Scientist: The target is an HNH nuclease domain-containing protein from Streptomyces, and the starting design is a nanobody.

Target: MPMGNAVSGVKKRRRRRPAGWLSRREYAVKRRCEEWGVPYETVSRAKVFNRDGWICQLCGQPIDRVIRFPKPLSKSLDHIVPLSHGPGTPGHVLSNCQAAHLGCNSSKGNRV

Starting design: EVQLVESGGGLVQAGGSLRLSCVASGITSISGSMAWYRQPPGNERDWVATIRPAGTLYADSVKGRFTVSRDNAKNTLYLQMNSLEPEDTATYYCWDLYRNIWGQGTLVTVSS

A model of the two together, with the target as the first chain:
């Protein structure tokens, strides 16, 4: 995948994707869903954070939008039911996604 | 050290009700997200319900019959199970998503 971007201002128009195109993040999640045999659909991160009021659903504390990756208090998309719990779980769908701090999400794990 | 202990399981006739409790010790509150899972005999663990600051989610198979609640003063998570069916027979586990801690489970047997 040659993403050799030598030009900083490549395309100044609004982002537009071909039908079926996935961002790098969504592509990685789709492959994880295939690995675990669970459903996948494209999920809007903005919709998840706005729905959850920018409150970390794991700890109950606010997510400050100014704090950026990779700080533990930066925003992250968490699966309410982890994908690794296998078939029968809801998968990567809007209803199974929630707002969380990166650190809280990372420490949750998926141990059974 | 933090521990979760489920109780309230037992034998019940189809159509009956049970209330499970999950008591957390070693912490001052059960804030954030908590979940109920169940493992039917000889089967994989299935998600039942998750309570979070933004609201509660239920698996389709239990929606309308099961209710999750919590009492922060007692550090206790509850699962009220109504209209029980033989297919609800399983060991029920609670999970503290924030602390990534599971209880040891309580067995529910629903006879026809």
């Amino acid at each position: 995948m040659p993403m050799g971007n030598a030009v900083s201002g490549v395309k100044k128009r609004r982002r537009r994707r071909p039908a079926g195109w996935l961002s790098r993040r969504e592509y990685a999640v789709k492959r994880r869903c295939e690995e675990w045999g669970v459903p996948y659909e494209t999920v809007s991160r903005a919709k998840v954070f706005n729905r959850d009021g920018w409150i970390c659903q794991l700890c109950g504390q606010p997510i400050d939008r100014v704090i950026r990756f990779p700080k533990p208090l930066s925003k992250s998309l968490d699966h309410i039911v982890p994908l690794s719990h296998g078939p029968g779980t809801p998968g990567h769908v809007l209803s199974n996604c929630q707002a969380a701090h990166l650190g809280c999400n990372s420490s949750k794990g998926n141990r059974v | 050290e933090v521990q979760l202990v489920e109780s309230g399981g037992g034998l019940v006739q189809a159509g009956g009700s049970l209330r499970l409790s999950c008591v957390a010790s070693g912490i001052t509150s059960i804030s954030g997200s908590m979940a109920w899972y169940r493992q039917p005999p000889g089967n994989e663990r299935d998600w039942v319900a998750t309570i979070r600051p933004a609201g509660t989610l239920y698996a389709d198979s239990v929606k309308g019959r099961f209710t999750v609640s919590r009492d922060n003063a007692k550090n206790t998570l509850y699962l009220q199970m109504n209209s029980l069916e033989p297919e609800d027979t399983a060991t029920y586990y609670c999970w503290d998503l924030y602390r990534n801690i599971w209880g040891q489970g309580t067995l529910v047997t629903v006879s026809s």

How does the nanobody sit?

Colleague: Every structure and binding outcome here is a computer prediction, with nothing measured. Numbering runs sequentially along each chain, without an antibody scheme.

In the binder's CDR1, S33 pairs its backbone with target Q57 and L58. In CDR2, R52 forms a salt bridge with target D52, hydrogen-bonds to target Q98 and, with T50 and L57, leans on target I80. In CDR3, W95 lies against target P82, H85 and K108, while L97 and Y98 meet target L58. The framework contributes too, with Y37 on target H85 and W47 on target V81 and P90.

Scientist: What does the opening round, R52H in CDR2, do?

Colleague: Predicted affinity is far lower. The variant has no reliable placement, so its contacts are unknown. Histidine, shorter and mostly neutral, probably cannot reproduce arginine's salt bridge to target D52.

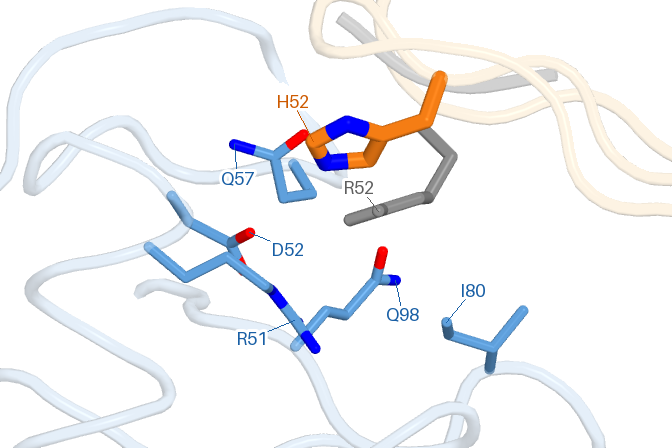
R52H laid onto the earlier design's pose, with the old side chain gray, the new one orange, and target R51, D52, I80 and Q98 blue. Each close-up shows one of several predicted models, with close polar atoms joined by dashes; the text follows the consensus of the predictions, so the two can differ.

Scientist: And Y98L, in CDR3?

Colleague: The modelled interface improves, making this the parent, the design that further replacements build on. Leucine keeps tyrosine's contacts with target L58, C59 and C104, and its backbone gains a hydrogen bond to target S107. A smaller hydrophobic side chain may let the loop settle closer.

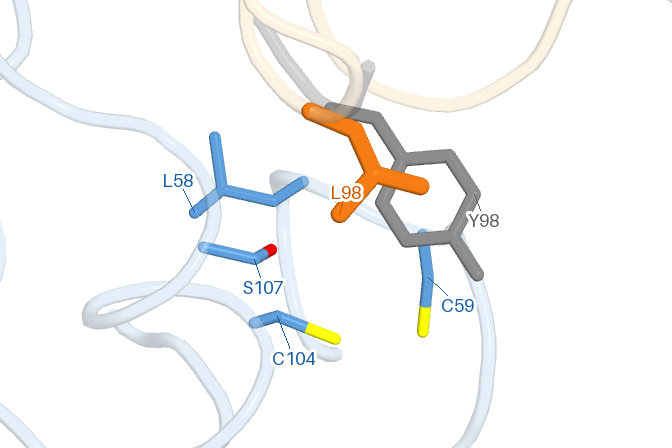
Y98L beside target L58, C59, C104 and S107.

Scientist: What about L98Q at the same position?

Colleague: That is a predicted loss. Glutamine still touches target L58 and C59, but loses C104 and the bond to S107. Its polar amide seems less suited to this nonpolar patch.

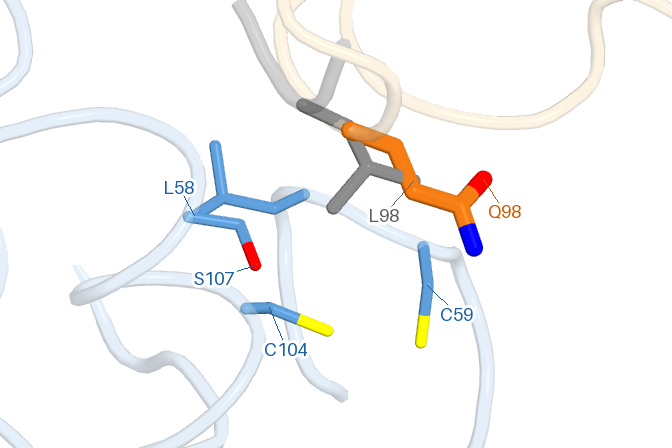
L98Q with target L58, C59, C104 and S107.

Scientist: How does L97F fare, next door?

Colleague: It comes out far behind in the prediction. The ring retains leucine's contacts with target L58 and K108 and adds I80. However, binder L98 loses its bond to target S107, and binder W102 leaves target V112, suggesting that the bulk displaces the loop.

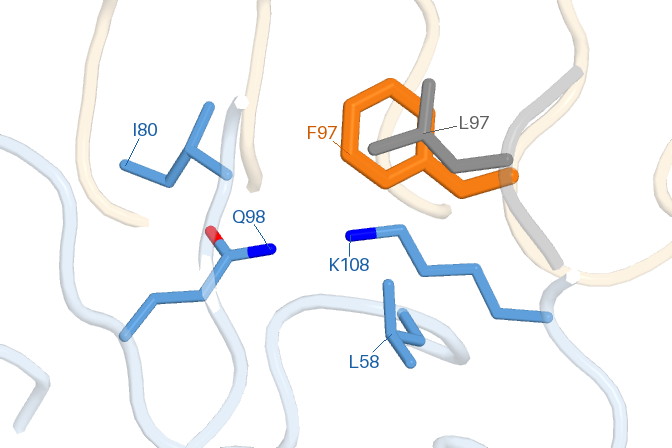
L97F among target L58, I80, Q98 and K108.

Scientist: And L97I?

Colleague: This is expected to be a much weaker binder. Isoleucine keeps target K108 but loses L58. Hydrogen bonds to target H85 and S107 also disappear, as does binder R52's salt bridge. The size is unchanged, so branching near the backbone may be the difficulty.

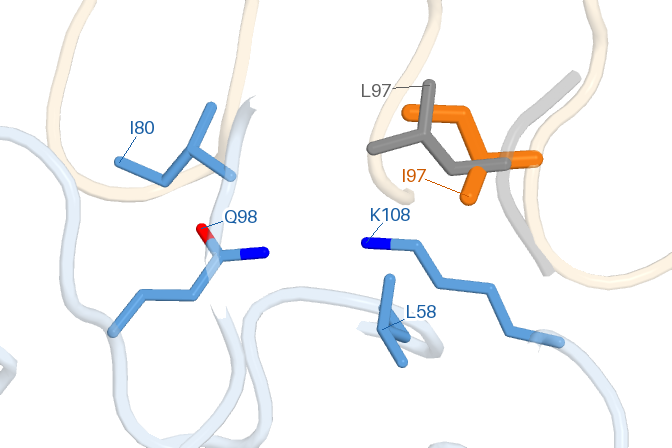
L97I among target L58, I80, Q98 and K108.

Scientist: What happens with L98T?

Colleague: There is a large predicted loss, and no trustworthy bound arrangement emerges. Threonine is probably too short and polar to cover target L58, C59 and C104 as leucine does.

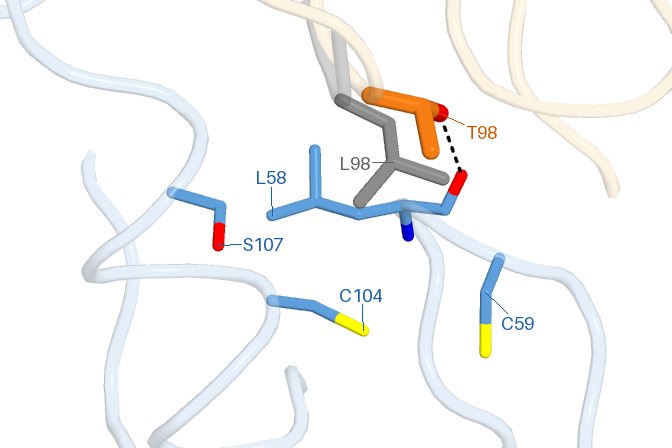
L98T near target L58, C59, C104 and S107.

Scientist: What does P53Y do in CDR2?

Colleague: The modelled interface deteriorates. Proline touches only target Q57, whereas tyrosine also reaches C59 and G60 and bonds to the C59 backbone. But binder S33 loses its backbone pairing with target Q57, R52 leaves target I80, and L98 loses its bond to target S107. Those losses apparently outweigh the additions.

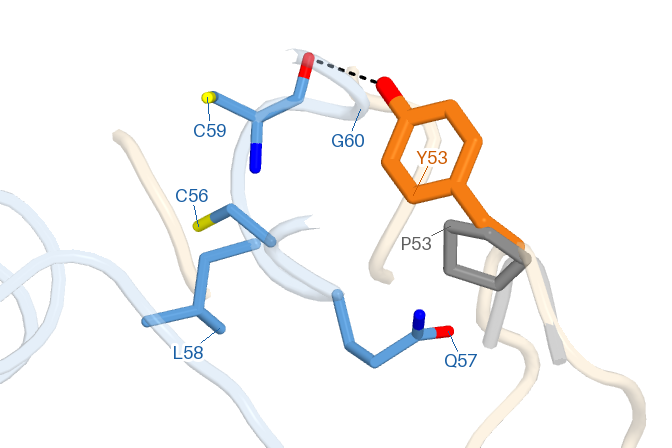
P53Y alongside target Q57, C59 and G60.

Scientist: And L98F, back in CDR3?

Colleague: Predicted affinity is much lower, with no dependable placement. A rigid ring may fit around target L58 and C59 less well than leucine, though that leaves unexplained why the original tyrosine is tolerated.

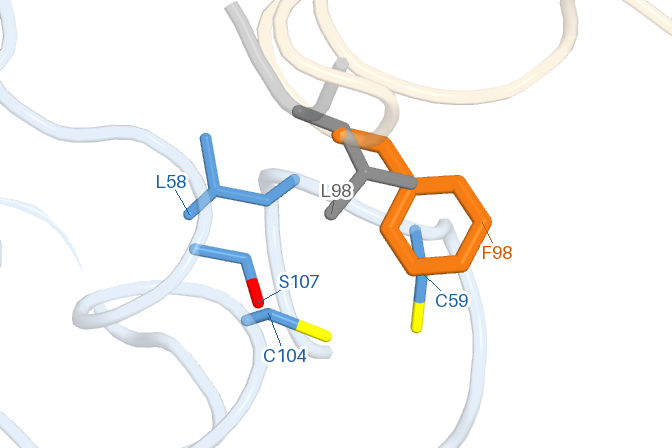
L98F beside target L58, C59, C104 and S107.

Scientist: How about G32D in CDR1?

Colleague: It falls far behind the parent in the prediction, and its position on the target is uncertain. Glycine only grazes the target stretch from Q57 to G60. There may be little room there for a side chain, especially a charged one.

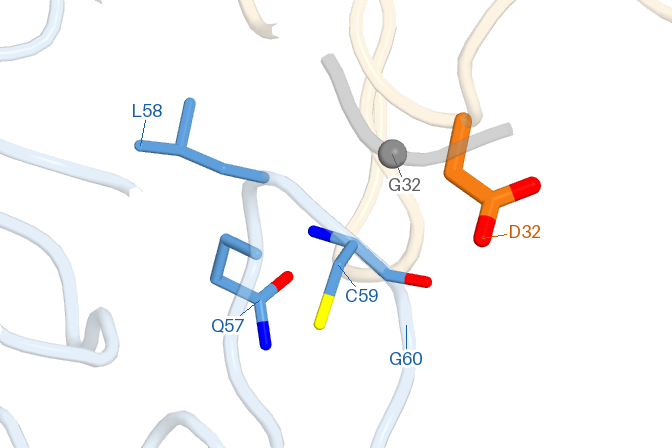
G32D next to target Q57, L58, C59 and G60.

Scientist: What about its neighbour, with S33T?

Colleague: That brings a predicted gain and becomes the parent. Threonine keeps serine's bonds to target Q57 and restores the backbone pairing with target L58, absent in the previous parent. The nanobody shifts, gaining contacts with target I55, C59 and R111, while framework Y37 and R45 release target H85 and V112. The added methyl group may steady the local backbone.

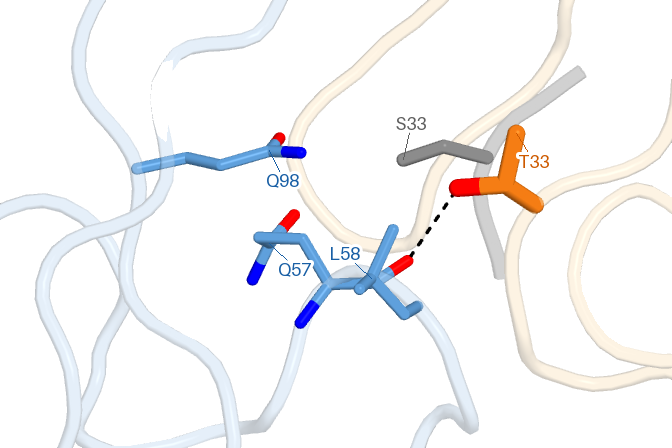
S33T with target Q57, L58 and Q98.

Scientist: What comes of N100D in CDR3?

Colleague: A much weaker binder is expected. Asparagine rests against target R111 in this parent, so a negative charge might look attractive. Yet the variant cannot be placed reliably, and the contacts do not explain why.

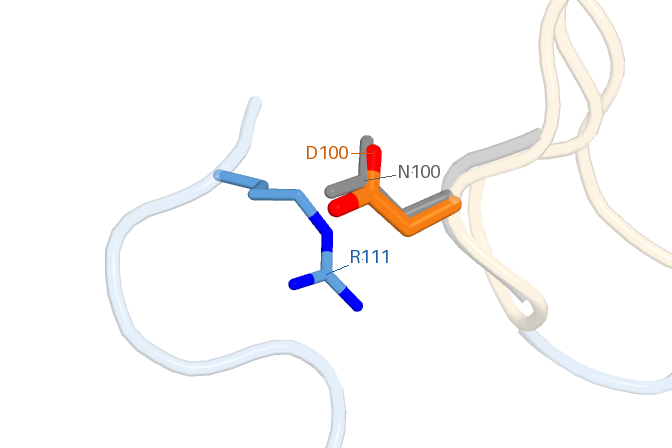
N100D laid onto the earlier design's pose, beside target R111.

Scientist: And L97K, in the same loop?

Colleague: Predicted affinity is higher, and the replacement is carried forward. Leucine here touches target K108 and bonds through its backbone to target R111. Lysine instead lays its carbon chain along target L58 and I80, forms a salt bridge with D78, and hydrogen-bonds to N110 and the H79 backbone. The site appears to suit a flexible nonpolar stem with a positive tip.

The nanobody shifts again. Binder Y37 regains target H85, and binder T33 trades its bond to target L58 for one to target Q98, while binder S31 and P53 lose target C59 and I55.

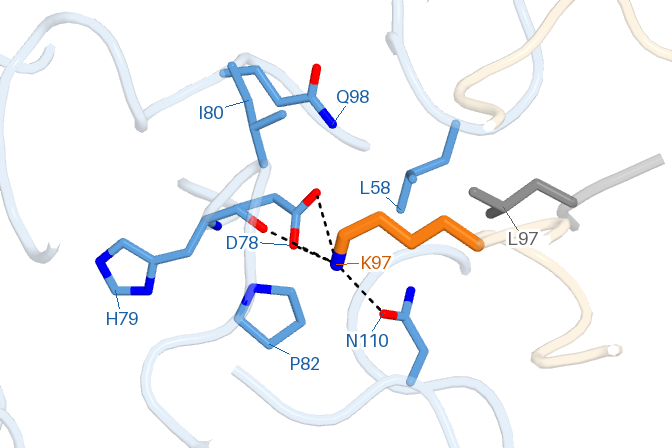
L97K among target L58, D78, H79, I80 and N110.

Scientist: How does R52Y do on this parent?

Colleague: The predicted loss is large, leaving no credible docking. Tyrosine has no positive charge for target D52, and its ring probably cannot mimic arginine's hydrogen bonds to target Q57 and Q98.

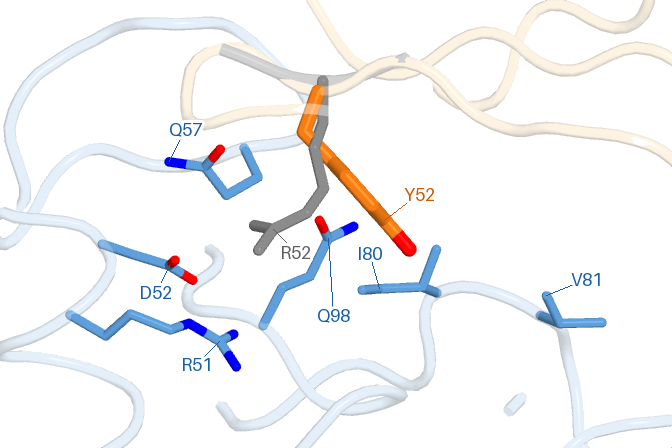
R52Y laid onto the earlier design's pose, near target D52, Q57, I80 and Q98.

Scientist: What if T33S puts serine back?

Colleague: The modelled interface deteriorates sharply. Serine keeps the bonds to target Q57 but loses the one to target Q98. Both side chains carry a hydroxyl, so threonine's methyl may help orient it.

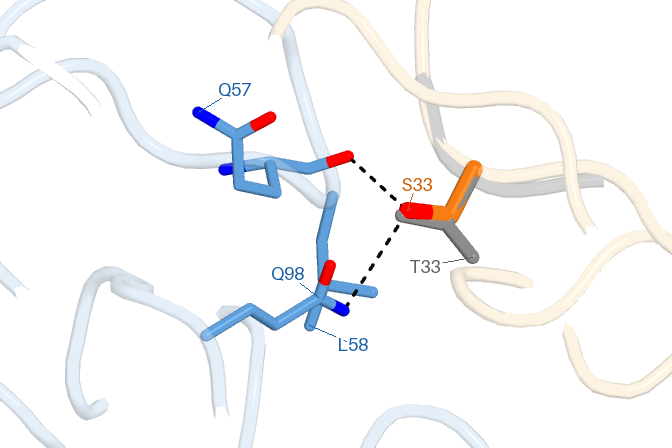
T33S with target Q57, L58 and Q98.

Scientist: And A54H, in CDR2?

Colleague: Predicted affinity is essentially unchanged, so alanine stays. Histidine preserves the contact with target D52 and the backbone bond to target Q57, adding contacts with I55 and Q57 and another bond to Q57. At what may be the interface's edge, these bring no evident benefit.

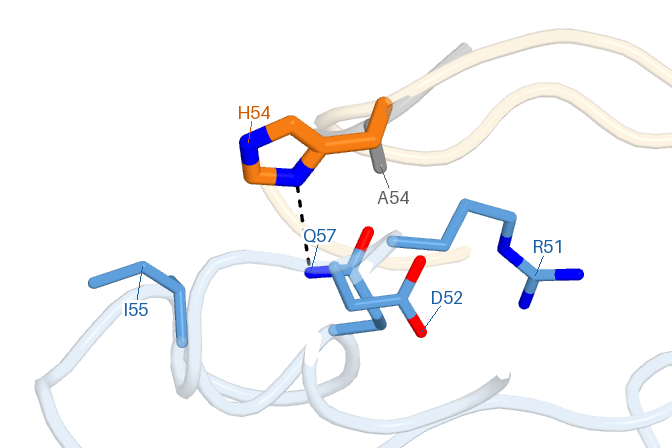
A54H beside target R51, D52, I55 and Q57.

Scientist: What does R52Q give?

Colleague: Far lower predicted affinity, with no convincing placement. Glutamine can hydrogen-bond, but lacks the reach and charge that presumably let arginine link target D52, Q57 and Q98.

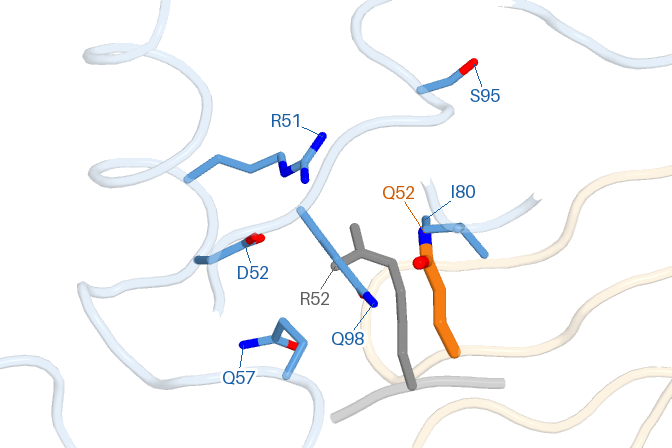
R52Q laid onto the earlier design's pose, near target D52, Q57, I80 and Q98.

Scientist: And R52S?

Colleague: It comes out behind in the prediction, though less severely. Of arginine's contacts, serine keeps only a hydrogen bond to target Q98. Elsewhere, binder G32 and T33 gain contacts with target L58, while K97 leaves target I80. A small residue may allow a partial readjustment that histidine, tyrosine and glutamine do not.

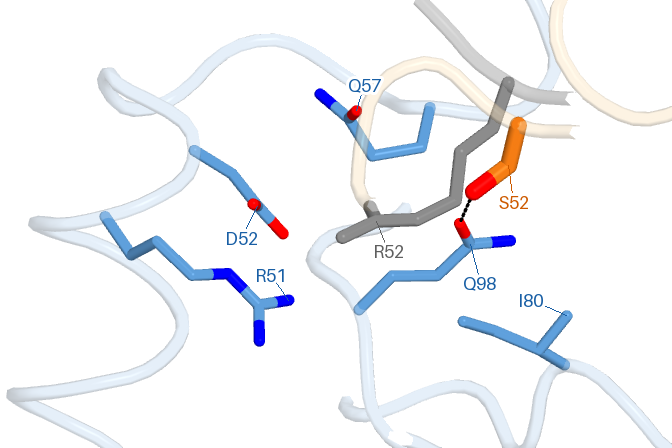
R52S with target R51, D52, Q57, I80 and Q98.

Scientist: Which design is best overall?

Colleague: Y98L+S33T+L97K, which is expected to be a much stronger binder than the start and has a confidently modelled interface.

Final design: EVQLVESGGGLVQAGGSLRLSCVASGITSISGTMAWYRQPPGNERDWVATIRPAGTLYADSVKGRFTVSRDNAKNTLYLQMNSLEPEDTATYYCWDKLRNIWGQGTLVTVSS

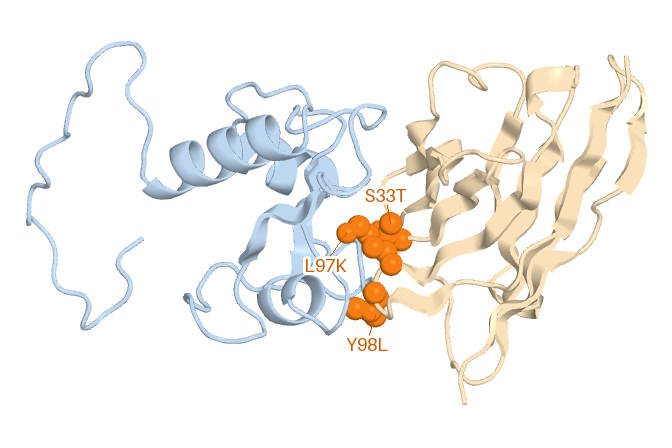
The whole final complex, with the target pale blue, the binder pale orange and the side chains that differ from the start as orange spheres.

Scientist: So what does this target want from a binder?

Colleague: The predictions favor long, positive side chains at binder positions 52 and 97: arginine for target D52 and lysine for target D78, both also lying against target I80. They favor threonine at 33, bonding to target Q57 and Q98, and leucine at 98, covering target L58, C59 and C104. Binder Y37, W47 and W95 supply aromatic contacts around target V81, P82 and H85, although no round tests them.

They disfavor replacing binder R52, or introducing aspartate at 32 or 100, tyrosine at 53, phenylalanine or isoleucine at 97, or polar or aromatic residues at 98. Larger side chains that merely add contacts bring no predicted gain, and are best avoided where they cost existing backbone hydrogen bonds.